# A nanobody against a CAP-Gly domain

Our target was a CAP-Gly domain-containing protein from a bilaterian animal. The site was a patch of strands and loops with a short helical segment, mixing hydrophobic and charged side chains.

Target sequence: MGKYNPEEAARREAEKKREEEEEENAVKKIAVNDRCLVSVPGQPVRKGQVMYVGKTEFKPGWWVGIKYDEPMGKNDGTVAGKQYFSCAPKYGGFVKPIHVEVGDFPEDDDLGLDDEL

Starting nanobody: QVQLVESGGGLVQAGDSLTLSCAASGRTSSIYVVGWFRQHPGKEREFVASIIWGGTIKYYADSVKGRFTISRDDVKNMVYLQMNSLKPEDTAVYYCAALTGGGYLAVPEDYSYWGQGTQVTVSS

Predicted starting complex, target first:
């Protein structure tokens, strides 16, 4: 019976714990109605409003439901038959809390007037 | 409407550290992301690192992850790039840039405002 490396097992367990703590710390900063900026790797950066924070039936862990300012989402707040929030089609999306920055992110002004070209 | 000015470039030896600074002014409330890009001689600009303006979320290119750290000073409207364990292949002109709308954070063409660049040269 070969001895397996308990330090590797402890390291993997510590990494899992750190990831869980990171997710929980991130979600504590997020509230429904917060304005936010969403930056998921491989996707465009988008502004929106937080509409849901919690657990879901479609995947484990914490999830943040976003209503984007533009139709760059995947849903209308309903996923697999369960409604988590409501918005126009393609304005809704769910992302992990670690990709959501809340803060002073007002909708872009429709100033288009004087500052373009 | 956004002006960006880089500073802190220079000539260093392999293994040294260097900090670049980017001062943002003008309509800084319009900024989504500040990114650092670099251009090697004869090459296109490539993504180095970015930080959410007004936030703390950061992204790094694989080639610099673990060696470079991006940060910001909210009061001074400054973004910094701490470059540690520099290698000759880090030699490039470094630019800071501002993304002021929806776009890909690693795509230089999506950034609307650019500094004039600062040269970093790493000799062996």
């Amino acid at each position: 019976m070969g001895k397996y490396n308990p330090e590797e097992a402890a390291r993997r367990e510590a990494e899992k714990k750190r990831e869980e703590e990171e997710e929980e710390n991130a979600v504590k900063k997020i509230a429904v109605n917060d304005r936010c900026l969403v930056s998921v790797p491989g996707q465009p950066v988008r502004k929106g409003q937080v509409m849901y924070v919690g657990k879901t039936e479609f995947k484990p862990g914490w999830w943040v439901g976003i209503k984007y300012d533009e139709p760059m989402g995947k849903n209308d707040g309903t996923v697999a038959g369960k409604q988590y929030f409501s918005c126009a089609p393609k304005y809704g999306g769910f992302v992990k809390p670690i990709h959501v920055e809340v803060g002073d992110f007002p909708e872009d002004d429709d100033l288009g007037l004087d500052d373009e070209l | 409407q956004v002006q960006l000015v880089e500073s802190g470039g220079g000539l260093v030896q392999a293994g040294d550290s260097l900090t670049l600074s980017c001062a943002a002014s003008g309509r800084t409330s319009s900024i989504y992301v500040v990114g650092w890009f670099r251009q090697h001689p004869g090459k296109e600009r490539e993504f180095v690192a970015s930080i959410i303006w007004g936030g703390t979320i950061k992204y790094y290119a694989d080639s610099v992850k673990g060696r470079f750290t991006i940060s910001r000073d909210d009061v001074k409207n400054m973004v910094y790039l701490q470059m540690n364990s520099l290698k000759p292949e880090d030699t490039a002109v470094y630019y800071c840039a501002a993304l002021t709308g929806g776009g890909y954070l690693a795509v230089p063409e999506d950034y609307s405002y650019w500094g004039q660049g600062t040269q970093v040269t790493v000799s062996s």

Every structure and outcome here was computed, with modelled interfaces standing in for measurements. Numbering runs sequentially along each chain and follows no antibody scheme. Mutations always belong to the binder, and each mutant was compared with the best design so far, the reference, initially the starting nanobody.

## Tyr32Asn/Gly55Ala

We began in CDR1, where Tyr32 lay against target Leu37, Lys47 and Asp108, hydrogen-bonding to the aspartate. Gly55, in CDR2, grazed target Glu101. Computationally, this mutant bound far less favorably than the reference. No reliable pose emerged, though asparagine plausibly lacked the ring's reach and surface.

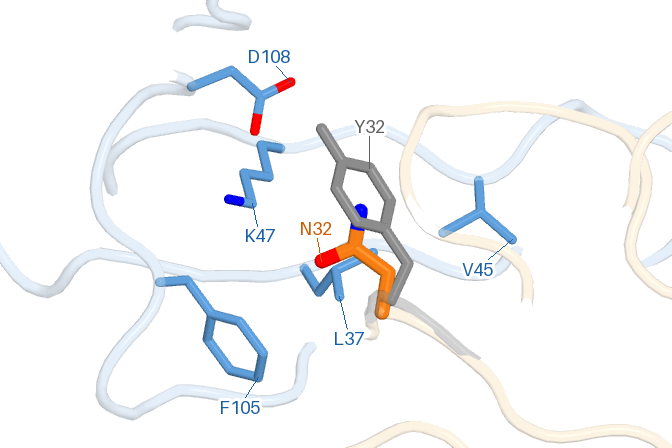
Tyr32Asn, overlaid on the earlier pose near target Leu37, Lys47 and Asp108, with the old side chain gray, the new one orange and target residues blue. In every panel, a dashed line is a polar contact in that particular model; the discussion ignores those that don't recur across predictions.

## Val33Phe/Ala106Arg

Val33, in CDR1, rested on target Val45, while Ala106, in CDR3, had no steady partner. The predicted effect on affinity was severely detrimental. The model could not place the binder with confidence, so crowding by either larger side chain remained a guess.

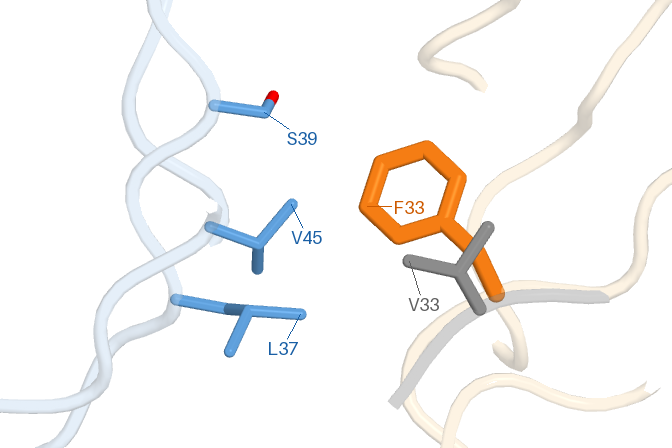
Val33Phe beside target Leu37, Ser39 and Val45.

## Leu99Val/Leu105Ile

Both CDR3 leucines leaned on target Val45. This mutant was expected to bind much less avidly than the reference. Val99 only brushed Val45, and Ile105 only brushed target Ser39. Tyr32 reached Val45 and binder Thr56 gained a hydrogen bond to target Glu101, evidently without compensating. Side chains that branch near the backbone probably covered Val45 less well.

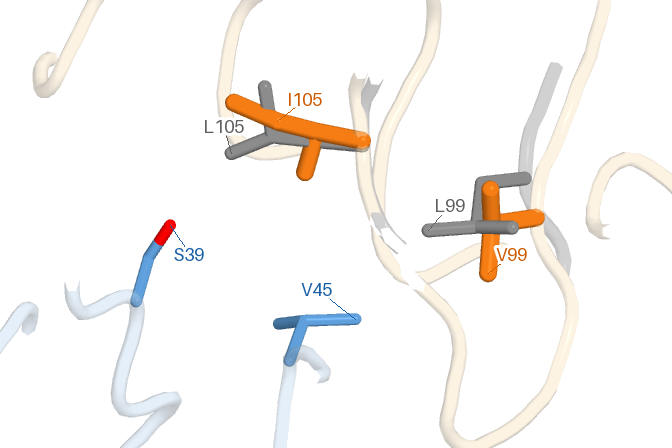
Leu99Val and Leu105Ile near target Ser39 and Val45.

## Ile52Val/Tyr104Phe

Ile52, in CDR2, touched target Glu101 and Phe105, and Tyr104, in CDR3, lay along the target's Gly42, Gln43 and Pro44. With these mutations, the modelled complex was tighter, and the mutant became the reference.

Val52 kept its partners and added target Leu37. Phe104 covered the same loop, so the hydroxyl seemed dispensable. Binder Tyr32 gained target Val45, Thr56 gained a hydrogen bond to Glu101, and Tyr59 traded one to target Ser39 for one to target His99. Perhaps the smaller valine let the binder settle differently, but neither mutation was isolated.

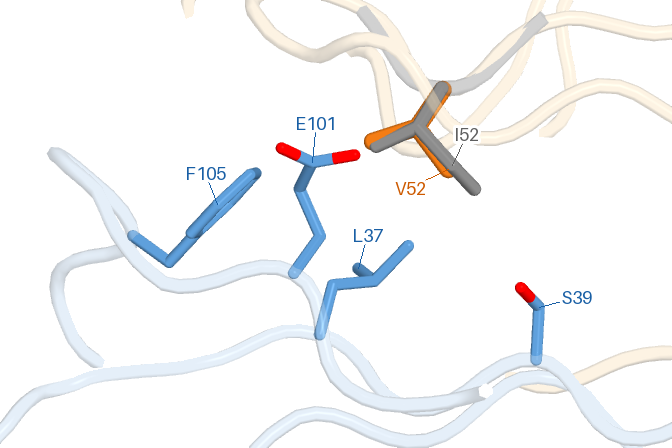
Ile52Val among target Leu37, Glu101 and Phe105.

## Val33Met/Gly102Pro

Val33 still sat on target Val45, which Gly102, in CDR3, scarcely reached. The predicted affinity exceeded that of the reference, and both mutations were carried forward. Met33 kept Val45, Pro102 met target Met72, and binder Tyr59 regained its bond to target Ser39. Proline may have added hydrophobic surface while stiffening the loop, although methionine could share the credit.

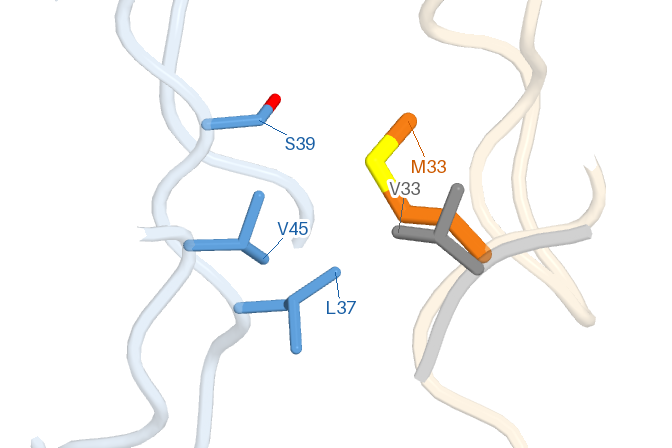
Val33Met beside target Leu37, Ser39 and Val45.

## Tyr32Leu/Tyr59Lys

Tyr32 now spanned target Leu37, Val45, Lys47 and Asp108. Tyr59, in CDR2, lay on target Ser39 and Pro41, hydrogen-bonding to His99 and to Ser39's side chain and backbone. We flagged this mutant as probably far looser than the reference. Leu32 held only Leu37 and Lys47, and Lys59 merely skimmed the tyrosine's partners. Neither apparently replaced a ring that both packs and hydrogen-bonds.

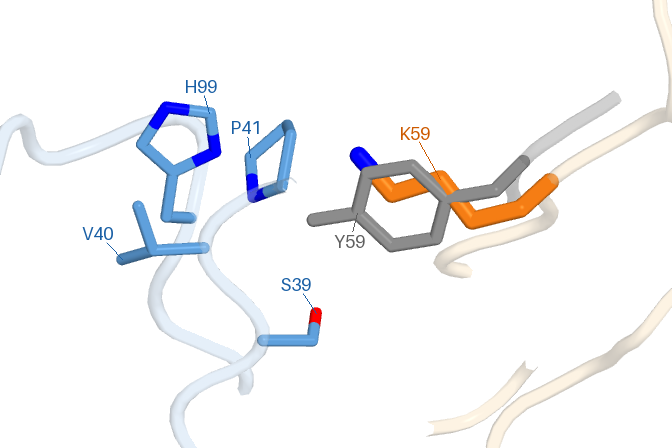
Tyr59Lys near target Ser39, Pro41 and His99.

## Tyr32Leu/Pro102Gly

Here Tyr32, with its bond to target Asp108, was changed alongside Pro102, the partner of target Met72. In the computation, the mutant compared unfavorably with the reference. Leu32 again lost Val45 and Asp108, Gly102 gave up Met72, and binder Met33 and Leu105 slipped off Val45. The loss was milder than in the previous mutant, hinting that Tyr59Lys cost more than Pro102Gly.

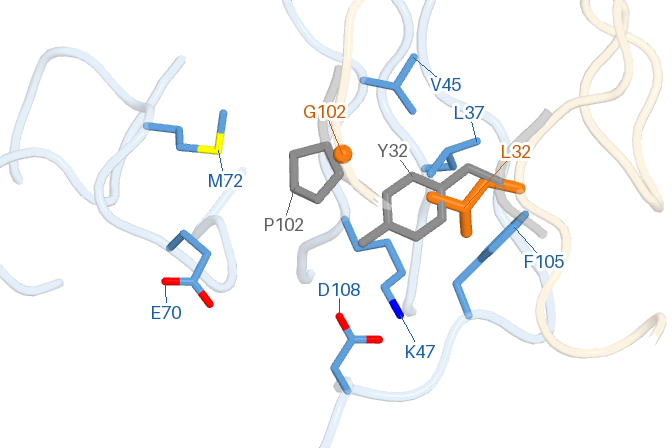
Tyr32Leu and Pro102Gly with target Leu37, Val45, Lys47, Met72 and Asp108.

## Leu105Phe/Val107Asn

In CDR3, Leu105 contacted target Val45, and Val107 made no lasting contact. The computed effect on affinity was beneficial, giving us a new reference. The binder's Phe105 bridged target Pro41 and Val45, while Asn107 stayed clear of the target. The broader ring was the likelier cause, since aromatics sit well against proline, but an indirect contribution from asparagine was possible.

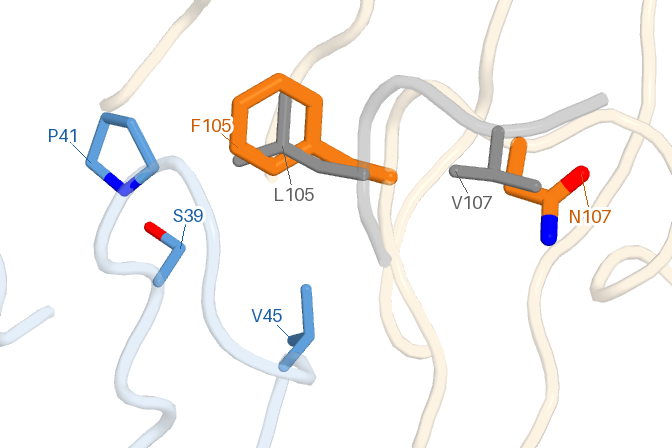
Leu105Phe and Val107Asn with target Ser39, Pro41 and Val45.

## Gly55His/Tyr59Trp

Gly55 sat at the fringe of target Glu101, and Tyr59 hydrogen-bonded to target Ser39 and His99. The mutant was predicted to bind far less avidly than the reference. It yielded no trustworthy pose. Tryptophan lacks the hydroxyl, and histidine may have strained a backbone shape suited to glycine, but we could not separate these possibilities.

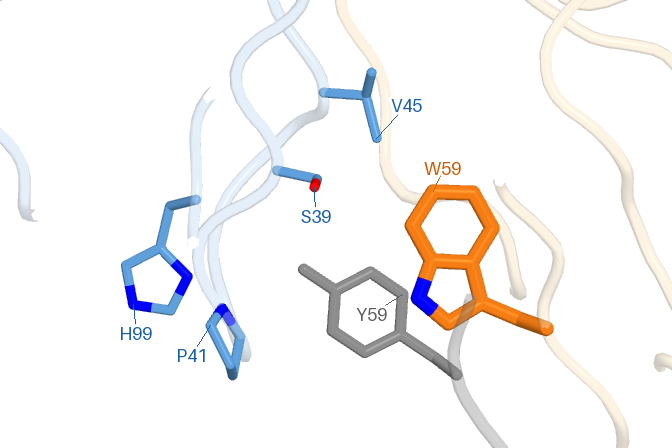
Tyr59Trp near target Ser39, Pro41 and His99.

## Tyr59Arg/Phe105Leu

The binder's Tyr59 and Phe105 both touched target Pro41, with the former also engaging Ser39 and His99, and the latter Val45. Once they were replaced, the predicted complex was weaker. Arg59 kept only the bond to Ser39's backbone, and Leu105 kept only Val45. Losing both rings from Pro41 probably contributed.

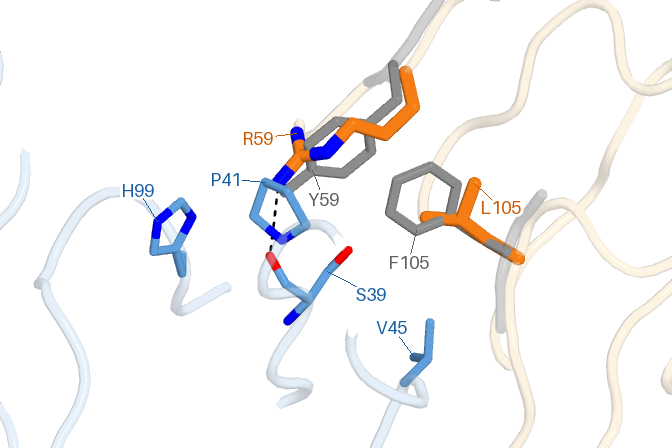
Tyr59Arg and Phe105Leu around target Ser39, Pro41, Val45 and His99.

## Tyr32Trp/Ile57Ser

Tyr32 hydrogen-bonded to target Asp108. Ile57, in CDR2, lay across target His99, Val100 and Glu101, with a backbone hydrogen bond to the glutamate. The modelled affinity trailed far behind that of the reference.

Trp32 gained target Arg46 but lost Asp108. Ser57 kept the backbone bond and added another to Glu101, yet surrendered the packing. Binder Tyr59 also lost Pro41 and its bonds to the Ser39 and His99 side chains, suggesting that isoleucine had helped seat this neighbor.

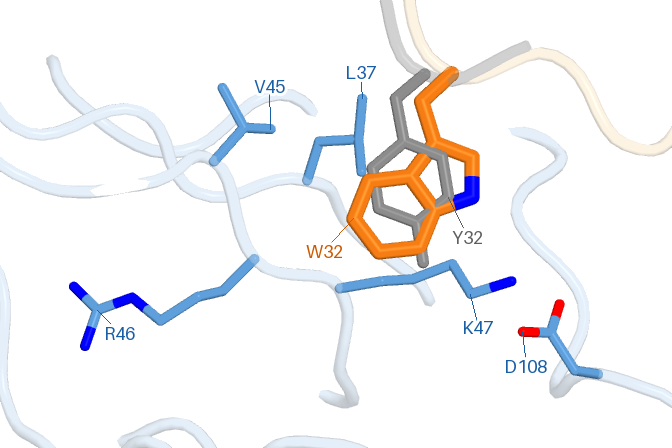
Tyr32Trp beside target Val45, Arg46, Lys47 and Asp108.

## Ser29Tyr/Tyr32Glu

In CDR1, Ser29 lightly touched target Lys47, which Tyr32 contacted along with Leu37, Val45 and Asp108. This pair was flagged as probably much looser than the reference. Its pose was too uncertain to interpret. Glutamate might seem a match for Lys47, but it would also bring negative charge toward Asp108 and the hydrophobic residues.

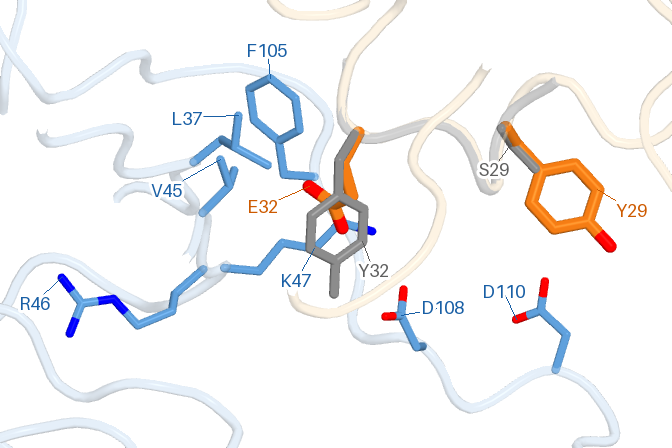
Ser29Tyr and Tyr32Glu, overlaid on the earlier pose near target Leu37, Lys47 and Asp108.

## Ile57Val/Phe105Gln

Ile57 covered target His99 through Glu101, and binder Phe105 covered target Pro41 and Val45. Computationally, the mutant fared far worse than the reference. Val57 retained only its backbone bond, and Gln105 hardly reached Val45.

Binder Arg27 found target Leu111, but Tyr32's packing against Asp108, Val52's against Glu101 and Tyr59's bond to the Ser39 backbone all disappeared. Removing hydrophobic surface from both loops seemed to unsettle the wider interface.

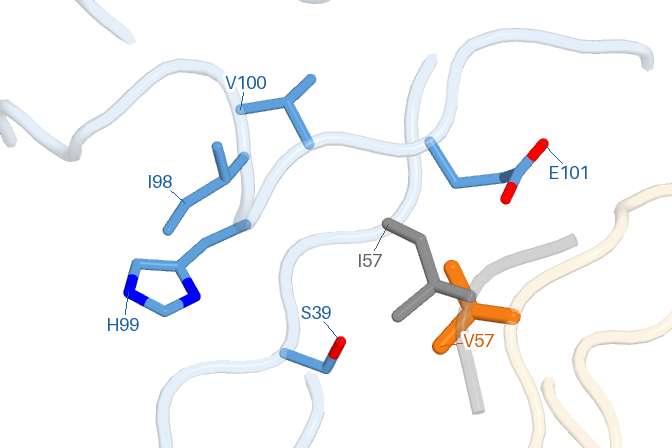
Ile57Val beside target His99, Val100 and Glu101.

## Tyr32Asp/Tyr59Phe

These tyrosines hydrogen-bonded to the target, Tyr32 to Asp108 and Tyr59 to Ser39 and His99. The expected effect on affinity was strongly detrimental. No dependable pose was found. Aspartate could have repelled Asp108, and phenylalanine, though similar in shape to tyrosine, had no hydroxyl to offer.

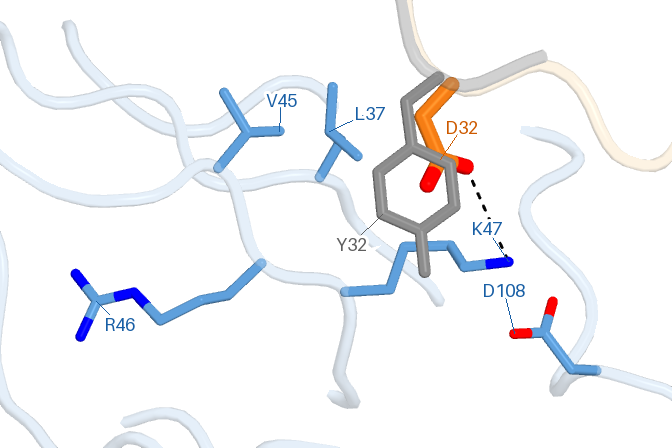
Tyr32Asp near target Leu37, Val45, Lys47 and Asp108.

## Tyr32Arg/Thr56Val

Tyr32 lay beside target Lys47 and Asp108, while Thr56, in CDR2, hydrogen-bonded through its backbone to target Glu101. By prediction, the mutant bound much less avidly than the reference.

Val56 preserved that bond. Arg32 touched target Leu37, Val45 and Lys47, hydrogen-bonded to Val45's backbone, and formed salt bridges with target Glu70 and Asp108. Its charge also came close to Lys47. Repulsion or the cost of shedding water may have outweighed the gains, but the contacts left the large loss unexplained.

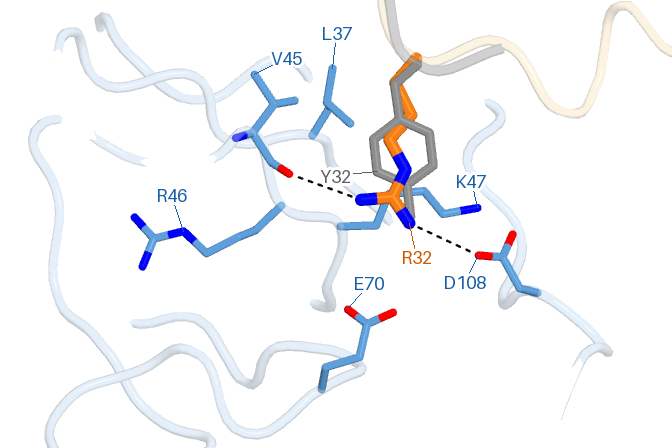
Tyr32Arg among target Val45, Lys47, Glu70 and Asp108.

## Pro102Ser/Phe105Trp

Pro102 rested against target Met72, and binder Phe105 against target Pro41 and Val45. With both changed, the computed complex was far weaker. Both new residues kept those partners, and Ser102 added a hydrogen bond to Val45's backbone, although binder Tyr59 lost its bond to target His99. That hardly accounted for the drop; a floppier loop or an oversized ring might have contributed.

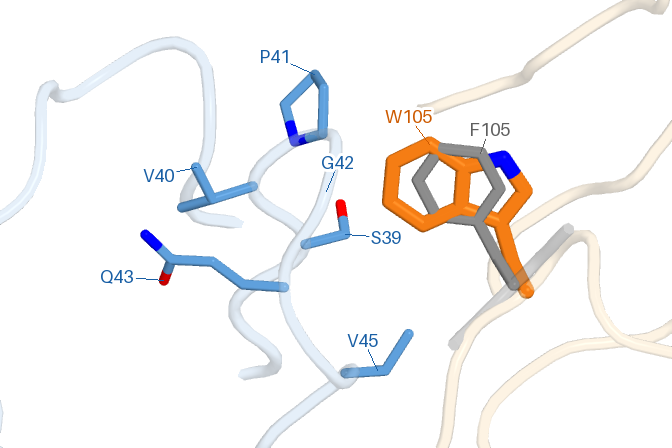
Phe105Trp beside target Ser39, Pro41 and Val45.

## Gly103Trp/Phe105His

In CDR3, Gly103 hydrogen-bonded backbone to backbone with target Val45, which Phe105 contacted along with Pro41. The predicted affinity fell far short of the reference's. Trp103 kept the bond without adding packing, His105 only grazed Val45, and binder Tyr59 again lost its bond to target His99. The smaller, more polar ring probably suited this patch poorly, and tryptophan may have distorted the loop.

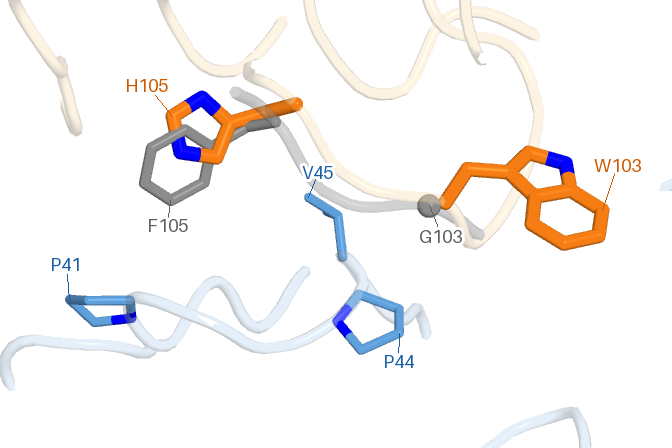
Gly103Trp and Phe105His near target Pro41, Pro44 and Val45.

## What the predictions favor

The best design carried Val33Met/Ile52Val/Gly102Pro/Tyr104Phe/Leu105Phe/Val107Asn. It was predicted to bind far better than the starting nanobody, with a confidently modelled interface.

Final nanobody: QVQLVESGGGLVQAGDSLTLSCAASGRTSSIYMVGWFRQHPGKEREFVASIVWGGTIKYYADSVKGRFTISRDDVKNMVYLQMNSLKPEDTAVYYCAALTGPGFFANPEDYSYWGQGTQVTVSS

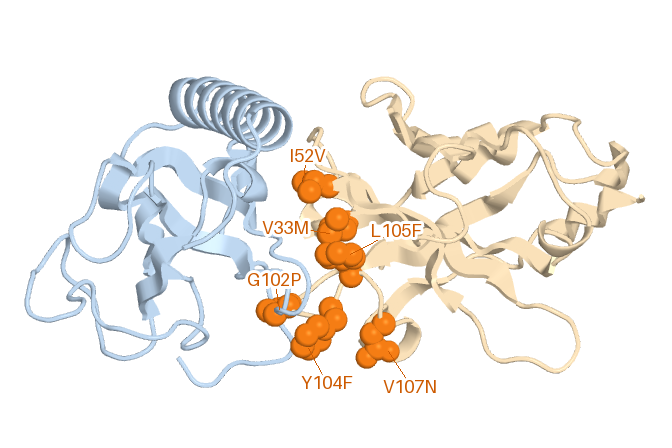
The whole final complex, with the target pale blue, the binder pale orange and side chains that differ from the start as orange spheres.

Because mutations came in pairs, these preferences are inferences. The predictions favor hydrophobic cover for target Val45, supplied by binder Met33, Leu99 and Phe105, with the last also reaching Pro41. Nearby, they favor Gly103 bonding to Val45's backbone, Phe104 along the target's Gly42 to Pro44 loop, and Pro102 against target Met72.

They also favor tyrosine at binder positions 32 and 59, combining a packing ring with hydrogen bonds to target Asp108 and to Ser39 and His99, respectively. In CDR2, they favor a compact Val52 against target Leu37, Glu101 and Phe105, a full-sized Ile57 over target His99 to Glu101, and backbone bonds from positions 56 and 57 to Glu101.

The modelled outcomes argue against replacing either tyrosine, even with a charge that looks complementary, against shortening Ile57, and against polar or oversized side chains at binder position 105. New hydrogen bonds and salt bridges did not rescue mutants that gave up these well-fitted side chains.